Fitting an antibody to a DUF2442 domain surface

How can a binder cover exposed aromatic rings while also satisfying the charged groups beside them? Rings favor being shielded from water, whereas charges are costly to bury without a partner. This site on a DUF2442 domain-containing protein from Gammaproteobacteria presents both, mostly on beta strands. Every structure and outcome here reflects a computer prediction, not a laboratory measurement.

Target: MTSLNSTNFNMSIDVKFAQAFELEIWVKTNAGHRIIQLNSRDEHTAACTDDAPYIECGLDAALHDEEWHTLSGNLAAFVSAISGLTLQKVQSIIVRGNGRVDNITLSP

Starting antibody Fv: VH: QVQLTESGPGLVAPSQSLSITCTVSGFSVTGYSTHWVRQPPGKGLEWLVVIRSRGRKNYNSALKSRLSISKDNSKSQVFLKMNSLQTDDTAMYYCARGFTLDYWGQGTTLTVSS VL: DIELTQSPATLSVTPGDSVSLSCRASQSVYYLFHWYQQKSHESPRLLIKYISELESGIPSRFSGSGSGTDFTLSINSVETEDFGMYFCQQGGEHTATFGGGTKLEIK

Here is the predicted structure of the unmutated complex.
């Protein structure tokens, strides 16, 4: 795990995977740590669940179609909408699976 | 008030299966994970399995082939099953709430003996 | 799998002493690391979560510290109610592992 300790909350990442993958974003909130887990398994789940320390969400399985895709969003808005919590820091980003990633950014 | 209570058979013969139930109150099994942890007499704690609020499951890798976990959200119950019991499965079995294990049941003793 | 090694296995002290209990991981562990107390004939009790966060209702004489592979539970001025077993736990890789425990006993 590489420590980012960023207060820039707009995330973007390019991914290319042939099989299911998981994006983990480790964060600090006003109610403690959370690990945001976005998973592209063939079981689609649009809704998210906050089960501390995990915020578990599904991604579209079409994202592991061996093409490049951009995943982006405001992490503070995401955390607030799901848990009612205030995001304080992005600590690390971890990608699990066998594939490629590029253009990982955290911006204001 | 958060409460977890384990119930099980007490005594089981070798090669049989264990089935134990964790009944919870004061919280929802759809909002918190539930974990099973065991403790052989005079020994330490061994984590067994979790069922997460959305149903995702993770297992102690050494025991995965013998374990299953399920839950009934409407009854506030979590079920542990362990197959092919041996005498070294004799232990206190606990259920516990959340990934911090912040609330524990009183435990239920399983003895595996002829 | 991550292994947790607690030392010492037994620690004999007099009430009023200050002590430190060690937990060493076989590989780096992040903040998913917790400490539990278990008194005789009782269920375990969460003491410290996320390395250093004191659980509600736990006396301030308990503290946790560490990073990477080395973690410490400290008890400042041990009280008679503190004797019992202490376990560390890590929650990496979506599972959990406990250390073997340290017995804190009266000298």
């Amino acid at each position: 795990m590489t420590s980012l300790n960023s207060t820039n909350f707009n995330m973007s990442i390019d991914v290319k995977f042939a099989q299911a993958f998981e994006l983990e974003i480790w964060v600090k909130t006003n109610a403690g740590h959370r690990i945001i887990q976005l998973n592209s398994r063939d079981e689609h789940t649009a809704a998210c669940t906050d089960d501390a320390p995990y915020i578990e969400c599904g991604l579209d399985a079409a994202l592991h179609d061996e093409e490049w895709h951009t995943l982006s969003g405001n992490l503070a808005a995401f955390v607030s909408a799901i848990s009612g919590l205030t995001l304080q820091k992005v600590q690390s980003i971890i990608v699990r699976g066998n594939g490629r990633v590029d253009n990982i950014t955290l911006s204001p | 008030q958060v409460q977890l209570t384990e119930s099980g058979p007490g005594l089981v013969a070798p090669s049989q299966s264990l089935s134990i139930t964790c009944t919870v109150s004061g919280f929802s099994v759809t909002g918190y994970s539930t974990h099973w942890v065991r403790q052989p007499p005079g020994k330490g704690l061994e984590w067994l399995v979790v069922i997460r609020s959305r149903g995702r499951k993770n297992y102690n890798s050494a025991l995965k082939s013998r374990l299953s976990i399920s839950k009934d959200n409407s009854k506030s119950q979590v079920f542990l099953k362990m197959n092919s019991l041996q005498t070294d499965d004799t232990a206190m079995y606990y259920c516990a709430r959340g990934f911090t294990l912040d609330y524990w049941g009183q435990g239920t003793t399983l003895t595996v003996s002829s | 799998d991550i292994e947790l090694t607690q030392s010492p296995a037994t620690l004999s002290v007099t009430p009023g002493d200050s002590v430190s209990l060690s937990c060493r991981a076989s590989q780096s562990v992040y903040y998913l690391f917790h400490w539990y107390q278990q008194k005789s004939h009782e269920s375990p009790r969460l003491l410290i979560k996320y390395i250093s966060e004191l659980e509600s209702g736990i006396p301030s004489r308990f503290s946790g510290s560490g990073s990477g592979t080395d973690f410490t539970l400290s008890i400042n001025s041990v009280e008679t109610e503190d004797f019992g077993m202490y376990f560390c736990q890590q929650g990496g890789e979506h599972t959990a592992t406990f250390g073997g425990g340290t017995k804190l006993e009266i000298k």

H: and L: mark the antibody's heavy and light chains, and unprefixed residues belong to the target. Numbering is sequential along each chain. Each mutant is compared with its parent, the best design so far.

The first mutant combines H:Y32W, H:R56K and H:F99Q. In the parent, H:Y32 grazes D51, H:R56 forms a salt bridge with E22 and touches E56, and H:F99 in CDR-H3 rests on P53 and Y54. Claim: this mutant is predicted to bind better. Agree or disagree?

Result: Disagree; predicted binding is far worse. No reliable pose emerges, so contacts cannot explain the loss.

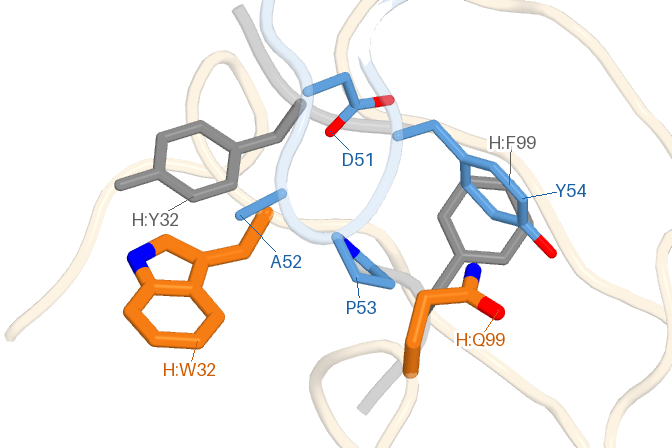
H:F99Q and H:Y32W near D51, P53 and Y54, with old side chains gray, new ones orange and target residues blue. The close-ups each come from a single predicted structure, whose polar contacts are dashed; the discussion ignores those that don't recur across predictions.

Next come L:Y31W and L:H94Y. L:Y31 in CDR-L1 lies against W26 and H33, while L:H94 in CDR-L3 hydrogen-bonds to E24 and Q37 and touches Y54 and R96. Is predicted binding stronger or weaker?

Result: Stronger, and this becomes the parent. L:W31 additionally reaches R34, I35 and P53, while L:Y94 holds Q37 and Y54 through packing and hydrogen bonds. Larger rings probably cover more surface, though neither replacement is tested alone.

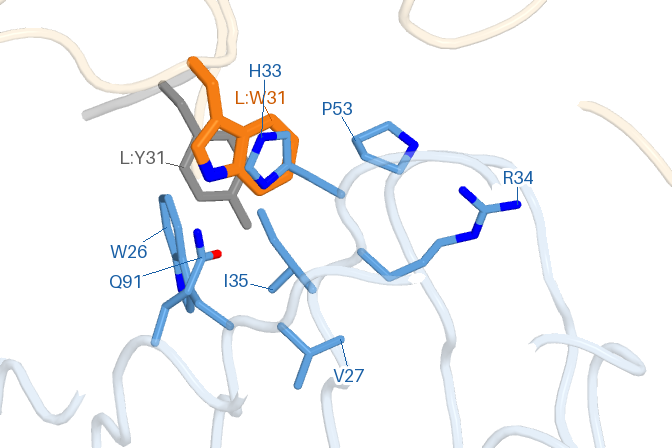
L:Y31W near W26, H33, I35 and P53.

Suppose we introduce L:W31K and L:E93D. L:W31 spans the patch around W26, and L:E93 pairs with R96 while its backbone bonds to Y54. What happens to predicted binding?

Result: It decreases. L:K31 touches only H33, and L:D93 keeps the salt bridge but sits near acidic E24. Lost packing and charge repulsion may both contribute.

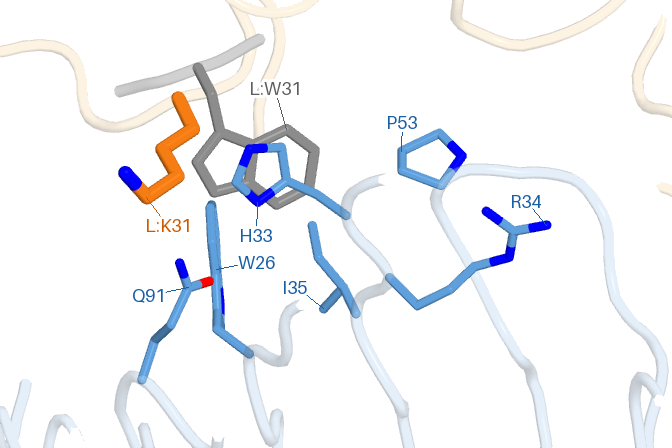
L:W31K near W26, H33, I35 and P53.

L:G92F replaces a CDR-L3 glycine that hardly reaches Y54. Claim: the mutant is a better predicted binder. Agree or disagree?

Result: Agree, and it is carried forward. L:F92 settles against W26, apparently outweighing the loss of L:L32's contact with P53 and L:E93's bond to Y54.

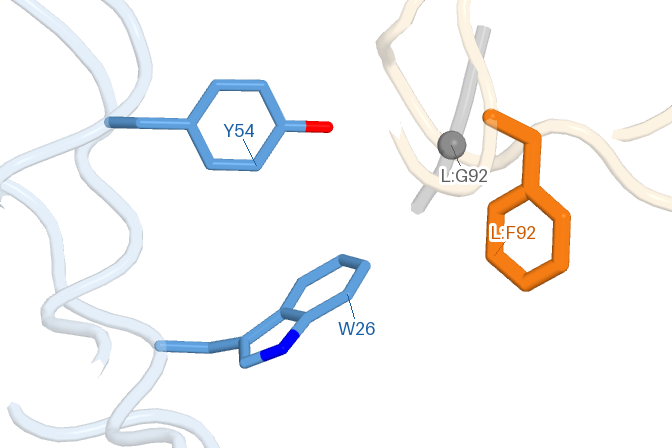
L:G92F near W26 and Y54.

H:F99R and L:G91P replace a ring lying on D51, P53 and Y54 and a glycine skimming Y54. Is modelled binding stronger or weaker?

Result: Much weaker, with no dependable pose to inspect. Losing the ring or constraining CDR-L3 with proline could be responsible.

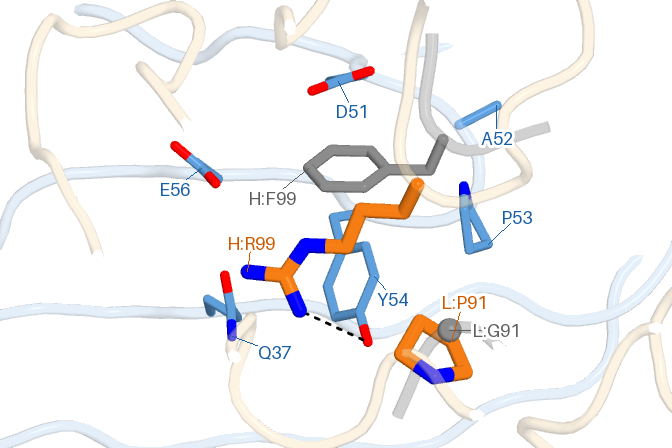
H:F99R and L:G91P near D51, P53 and Y54.

Consider H:G98K, at a CDR-H3 position that just brushes D51. What happens to predicted binding?

Result: It stays about level, and the parent is kept. The lysine also only brushes D51. A nearby opposite charge does not guarantee a salt bridge.

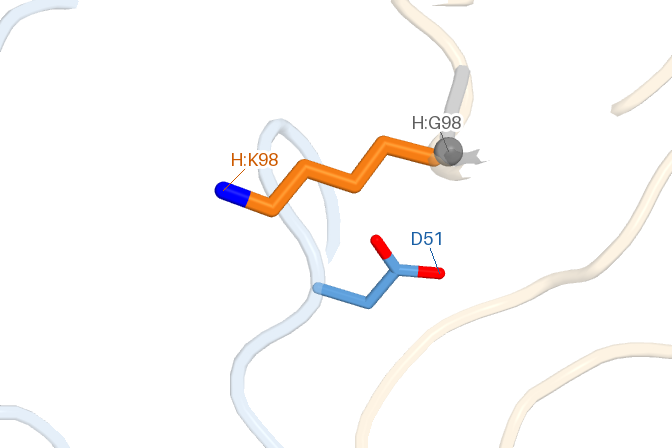
H:G98K near D51.

Take H:R54N with H:F99L. H:R54 in CDR-H2 pairs with D42, bonds to A47's backbone and touches T49 and E56; H:F99 covers D51, P53 and Y54. Claim: predicted binding improves. Agree or disagree?

Result: Disagree; it is far worse. The pose is too uncertain to read, but both smaller side chains may leave surface uncovered.

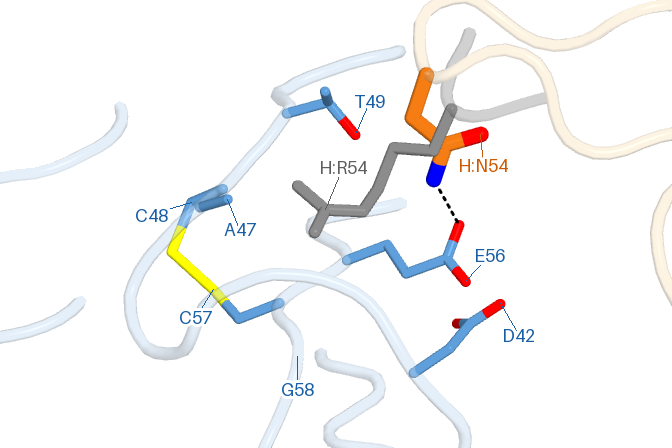
H:R54N near D42, A47, T49 and E56.

H:R52E, H:R54L and H:R56S replace CDR-H2 arginines that form salt bridges with E56, D42 and E22, respectively. Is predicted binding stronger or weaker?

Result: Neither; it is about equal, so the parent stays. H:E52 sits near the like-charged E56 and H:S56 scarcely meets N39, but H:L54 lies against A47, T49, E56 and C57, and L:Y94 gains a bond to E22. The new contacts may compensate, or these salt bridges may be worth little.

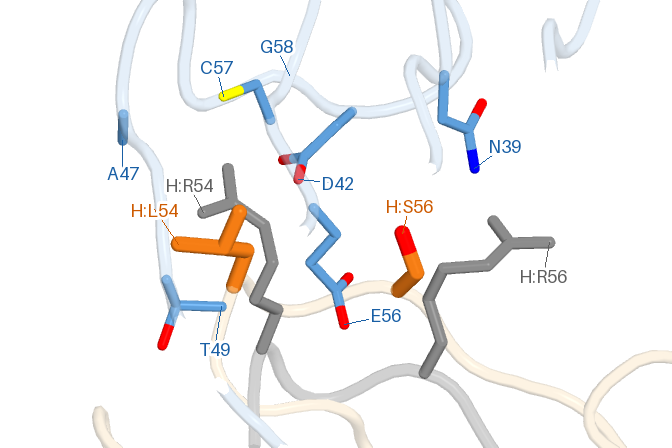
H:R54L and H:R56S near N39, A47, T49, E56 and C57.

Now introduce H:Y32R in CDR-H1 and H:S53T in CDR-H2. Both old residues graze D51, and the serine also skims T49. What happens to predicted binding?

Result: It increases, giving a new parent. H:R32 forms a salt bridge with D51, while H:T53 hydrogen-bonds to T49 and touches D51. Firmer contacts along this strand probably help, though the credit is shared.

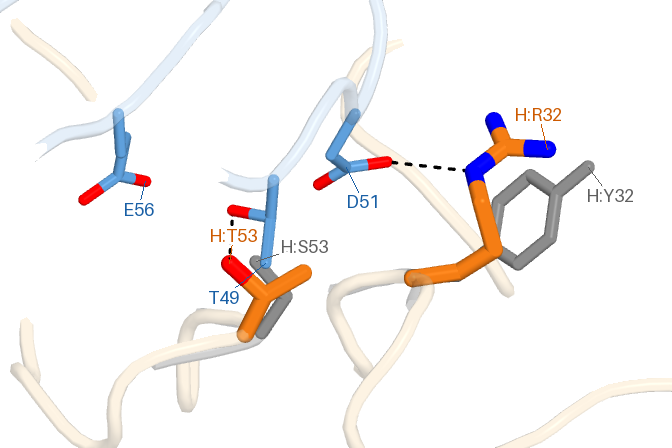
H:S53T and H:Y32R near T49 and D51.

Take H:T30D, H:R52G and H:T53I. H:T30 hardly meets T49, H:R52 pairs with E56, and H:T53 bonds to T49. Claim: this is a better predicted binder. Agree or disagree?

Result: Disagree; it is worse. H:D30 and H:G52 make no lasting contact, and H:I53 packs without the hydrogen bond. Since H:E52 is tolerated in an earlier mutant, the lost salt bridge alone is an unlikely explanation; glycine may loosen the loop.

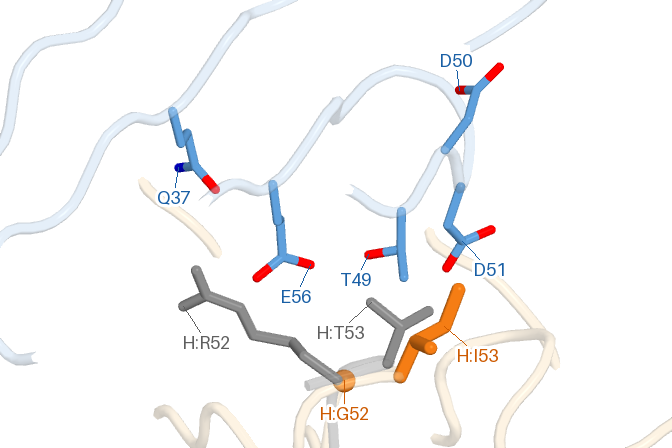
H:T53I and H:R52G near T49, D51 and E56.

Suppose we make H:S33Y, H:T53Y and L:E93Q. H:S33 hydrogen-bonds to D51, H:T53 bonds to T49, and L:E93 pairs with R96. What happens to predicted binding?

Result: It falls sharply. H:Y33 keeps its backbone bond to D51, but its side chain bonds to E56 instead. H:Y53 touches only T49, the R96 salt bridge disappears, and H:R54 loses A47, E56 and C57. The bulky rings may displace CDR-H2.

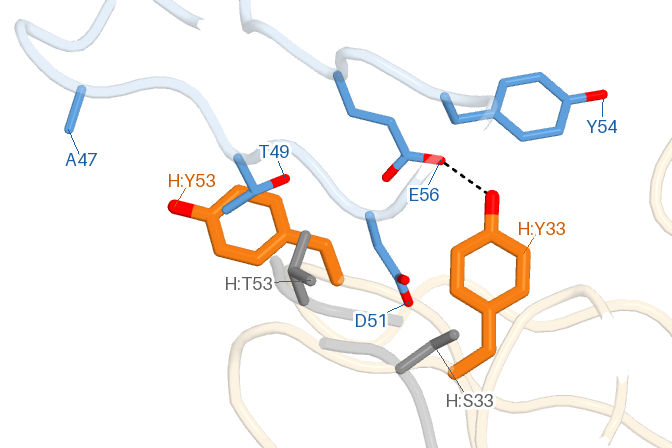
H:T53Y and H:S33Y near T49, D51 and E56.

H:R32N, H:F99S and L:Y94E come together. H:R32 pairs with D51, H:F99 covers P53 and Y54, and L:Y94 bonds to E24 and Y54. Is computed binding stronger or weaker?

Result: Weaker. H:N32 loses the salt bridge, H:S99 trades packing for a bond to A52's backbone, and L:E94 bonds to Q37 but approaches acidic E22 and E24. Any of these could contribute.

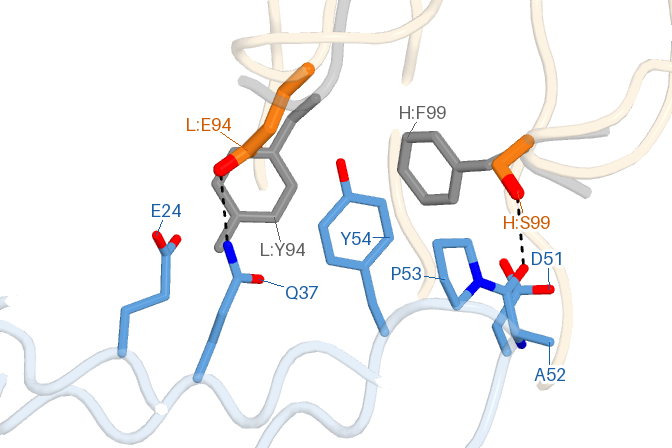
L:Y94E and H:F99S near E24, Q37, A52 and Y54.

H:F99G alone removes the ring resting on P53 and Y54. Claim: predicted binding improves. Agree or disagree?

Result: Disagree; it worsens. Glycine makes backbone hydrogen bonds with D51 and A52, which apparently cannot replace the ring's packing. This isolates the value of the side chain at H:99.

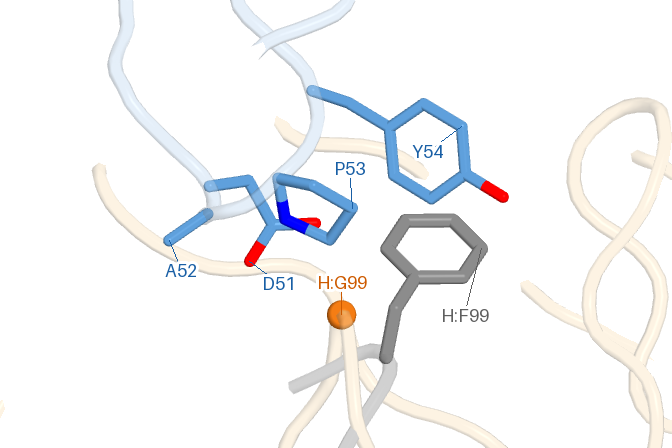
H:F99G near D51, A52, P53 and Y54.

L:Y30F removes the hydroxyl from a CDR-L1 ring lying against M1 and W26. Is predicted binding stronger or weaker?

Result: Neither; it is about equal, and the parent remains. Phenylalanine keeps the same contacts, suggesting that the hydroxyl adds little.

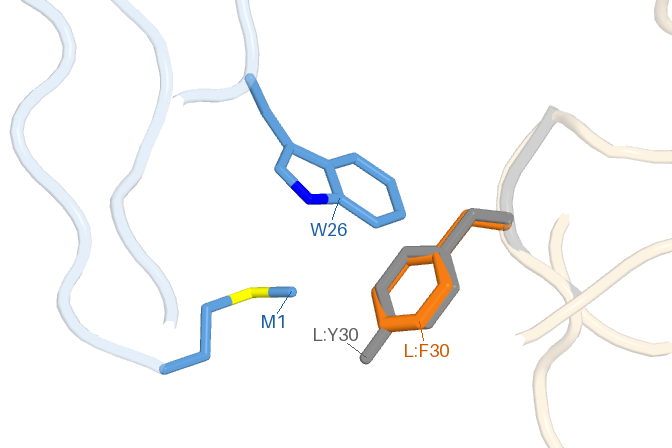
L:Y30F near M1 and W26.

Consider H:G31K, H:T53P and H:F99Y. H:G31 skims D50 and D51, H:T53 bonds to T49, and H:F99 sits on P53 and Y54. What happens to predicted binding?

Result: It increases, and all three replacements are carried forward. H:Y99 keeps the ring's contacts and adds D51, H:P53 fits against T49 and D51 without a hydrogen bond, and H:K31 remains peripheral. Wider packing, a stiffer loop or added positive charge could each help.

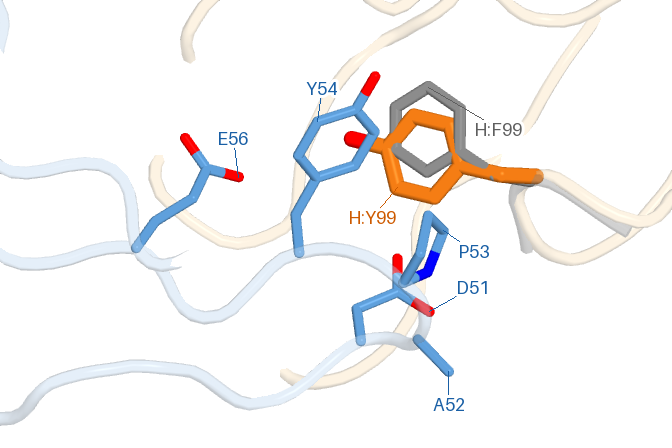
H:F99Y near D51, P53 and Y54.

L:L32V and L:G91M replace a leucine touching P53 and a glycine grazing Y54. Claim: the mutant is expected to bind better. Agree or disagree?

Result: Disagree; predicted binding is worse. Neither new residue holds a steady contact, and L:Y50 also loses P53. Valine may be too short, or methionine may disturb the neighboring loops.

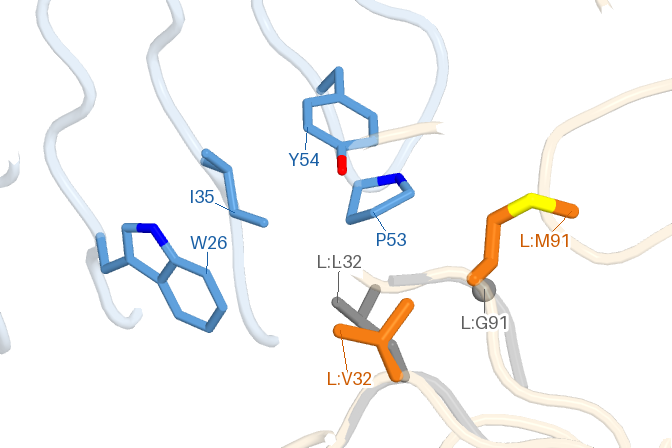
L:L32V and L:G91M near P53 and Y54.

Take H:R54I with H:R56N. H:R54 bonds to A47's backbone and lies along T49, E56 and C57; H:R56 pairs with E43 beside the like-charged R41. Is predicted binding stronger or weaker?

Result: Weaker. H:I54 touches only E56, while H:N56 hydrogen-bonds to R41. Leucine at H:54 packs broadly in an earlier, tolerated mutant, so lost coverage may matter more than lost charge.

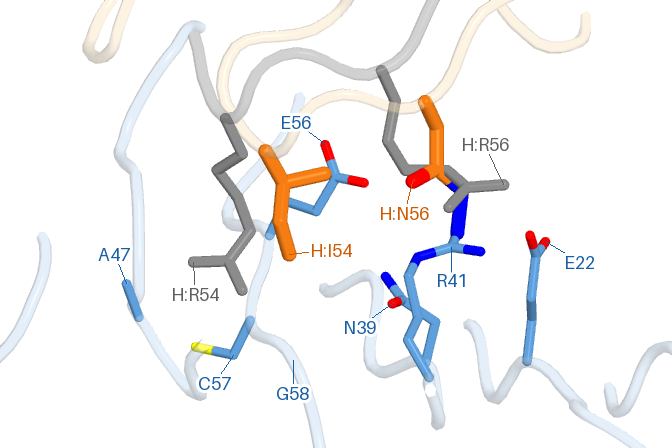
H:R54I and H:R56N near R41, A47, E56 and C57.

The best design overall carries H:G31K, H:Y32R, H:S53P, H:F99Y, L:Y31W, L:G92F and L:H94Y. It has a confidently modelled interface and is predicted to bind far better than the start.

Final design: VH: QVQLTESGPGLVAPSQSLSITCTVSGFSVTKRSTHWVRQPPGKGLEWLVVIRPRGRKNYNSALKSRLSISKDNSKSQVFLKMNSLQTDDTAMYYCARGYTLDYWGQGTTLTVSS VL: DIELTQSPATLSVTPGDSVSLSCRASQSVYWLFHWYQQKSHESPRLLIKYISELESGIPSRFSGSGSGTDFTLSINSVETEDFGMYFCQQGFEYTATFGGGTKLEIK

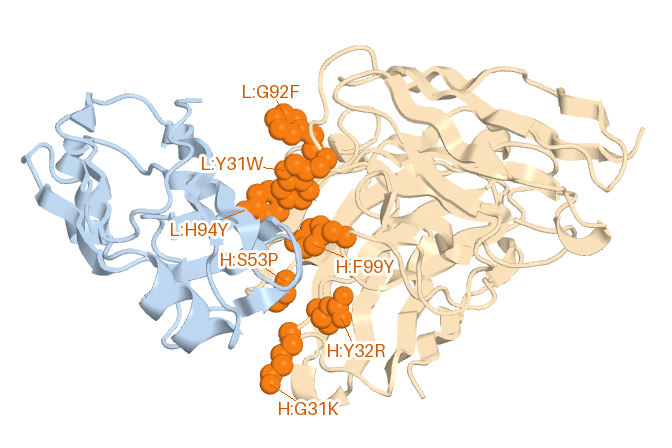
The final complex, with the target pale blue, the binder pale orange and side chains that differ from the start as orange spheres.

The predictions favor aromatic coverage of this target's exposed rings. The clearest evidence supports phenylalanine at L:92 against W26 and a ring at H:99 over P53 and Y54. Combined replacements also support tryptophan at L:31 across W26, H33 and I35, and tyrosine at L:94 beside Q37 and Y54. Either tyrosine or phenylalanine serves at L:30.

Around T49 and D51, they favor arginine at H:32, a small hydrogen-bonding serine at H:33, and compact proline or threonine at H:53. At H:54, broad packing appears more useful than charge itself.

Avoid removing the ring at H:99. With less certainty, because the replacements come in groups, the predictions also disfavor lysine at L:31, bulky rings at H:33 and H:53, replacing L:G91, shortening L:L32, and placing acids close to E22 and E24.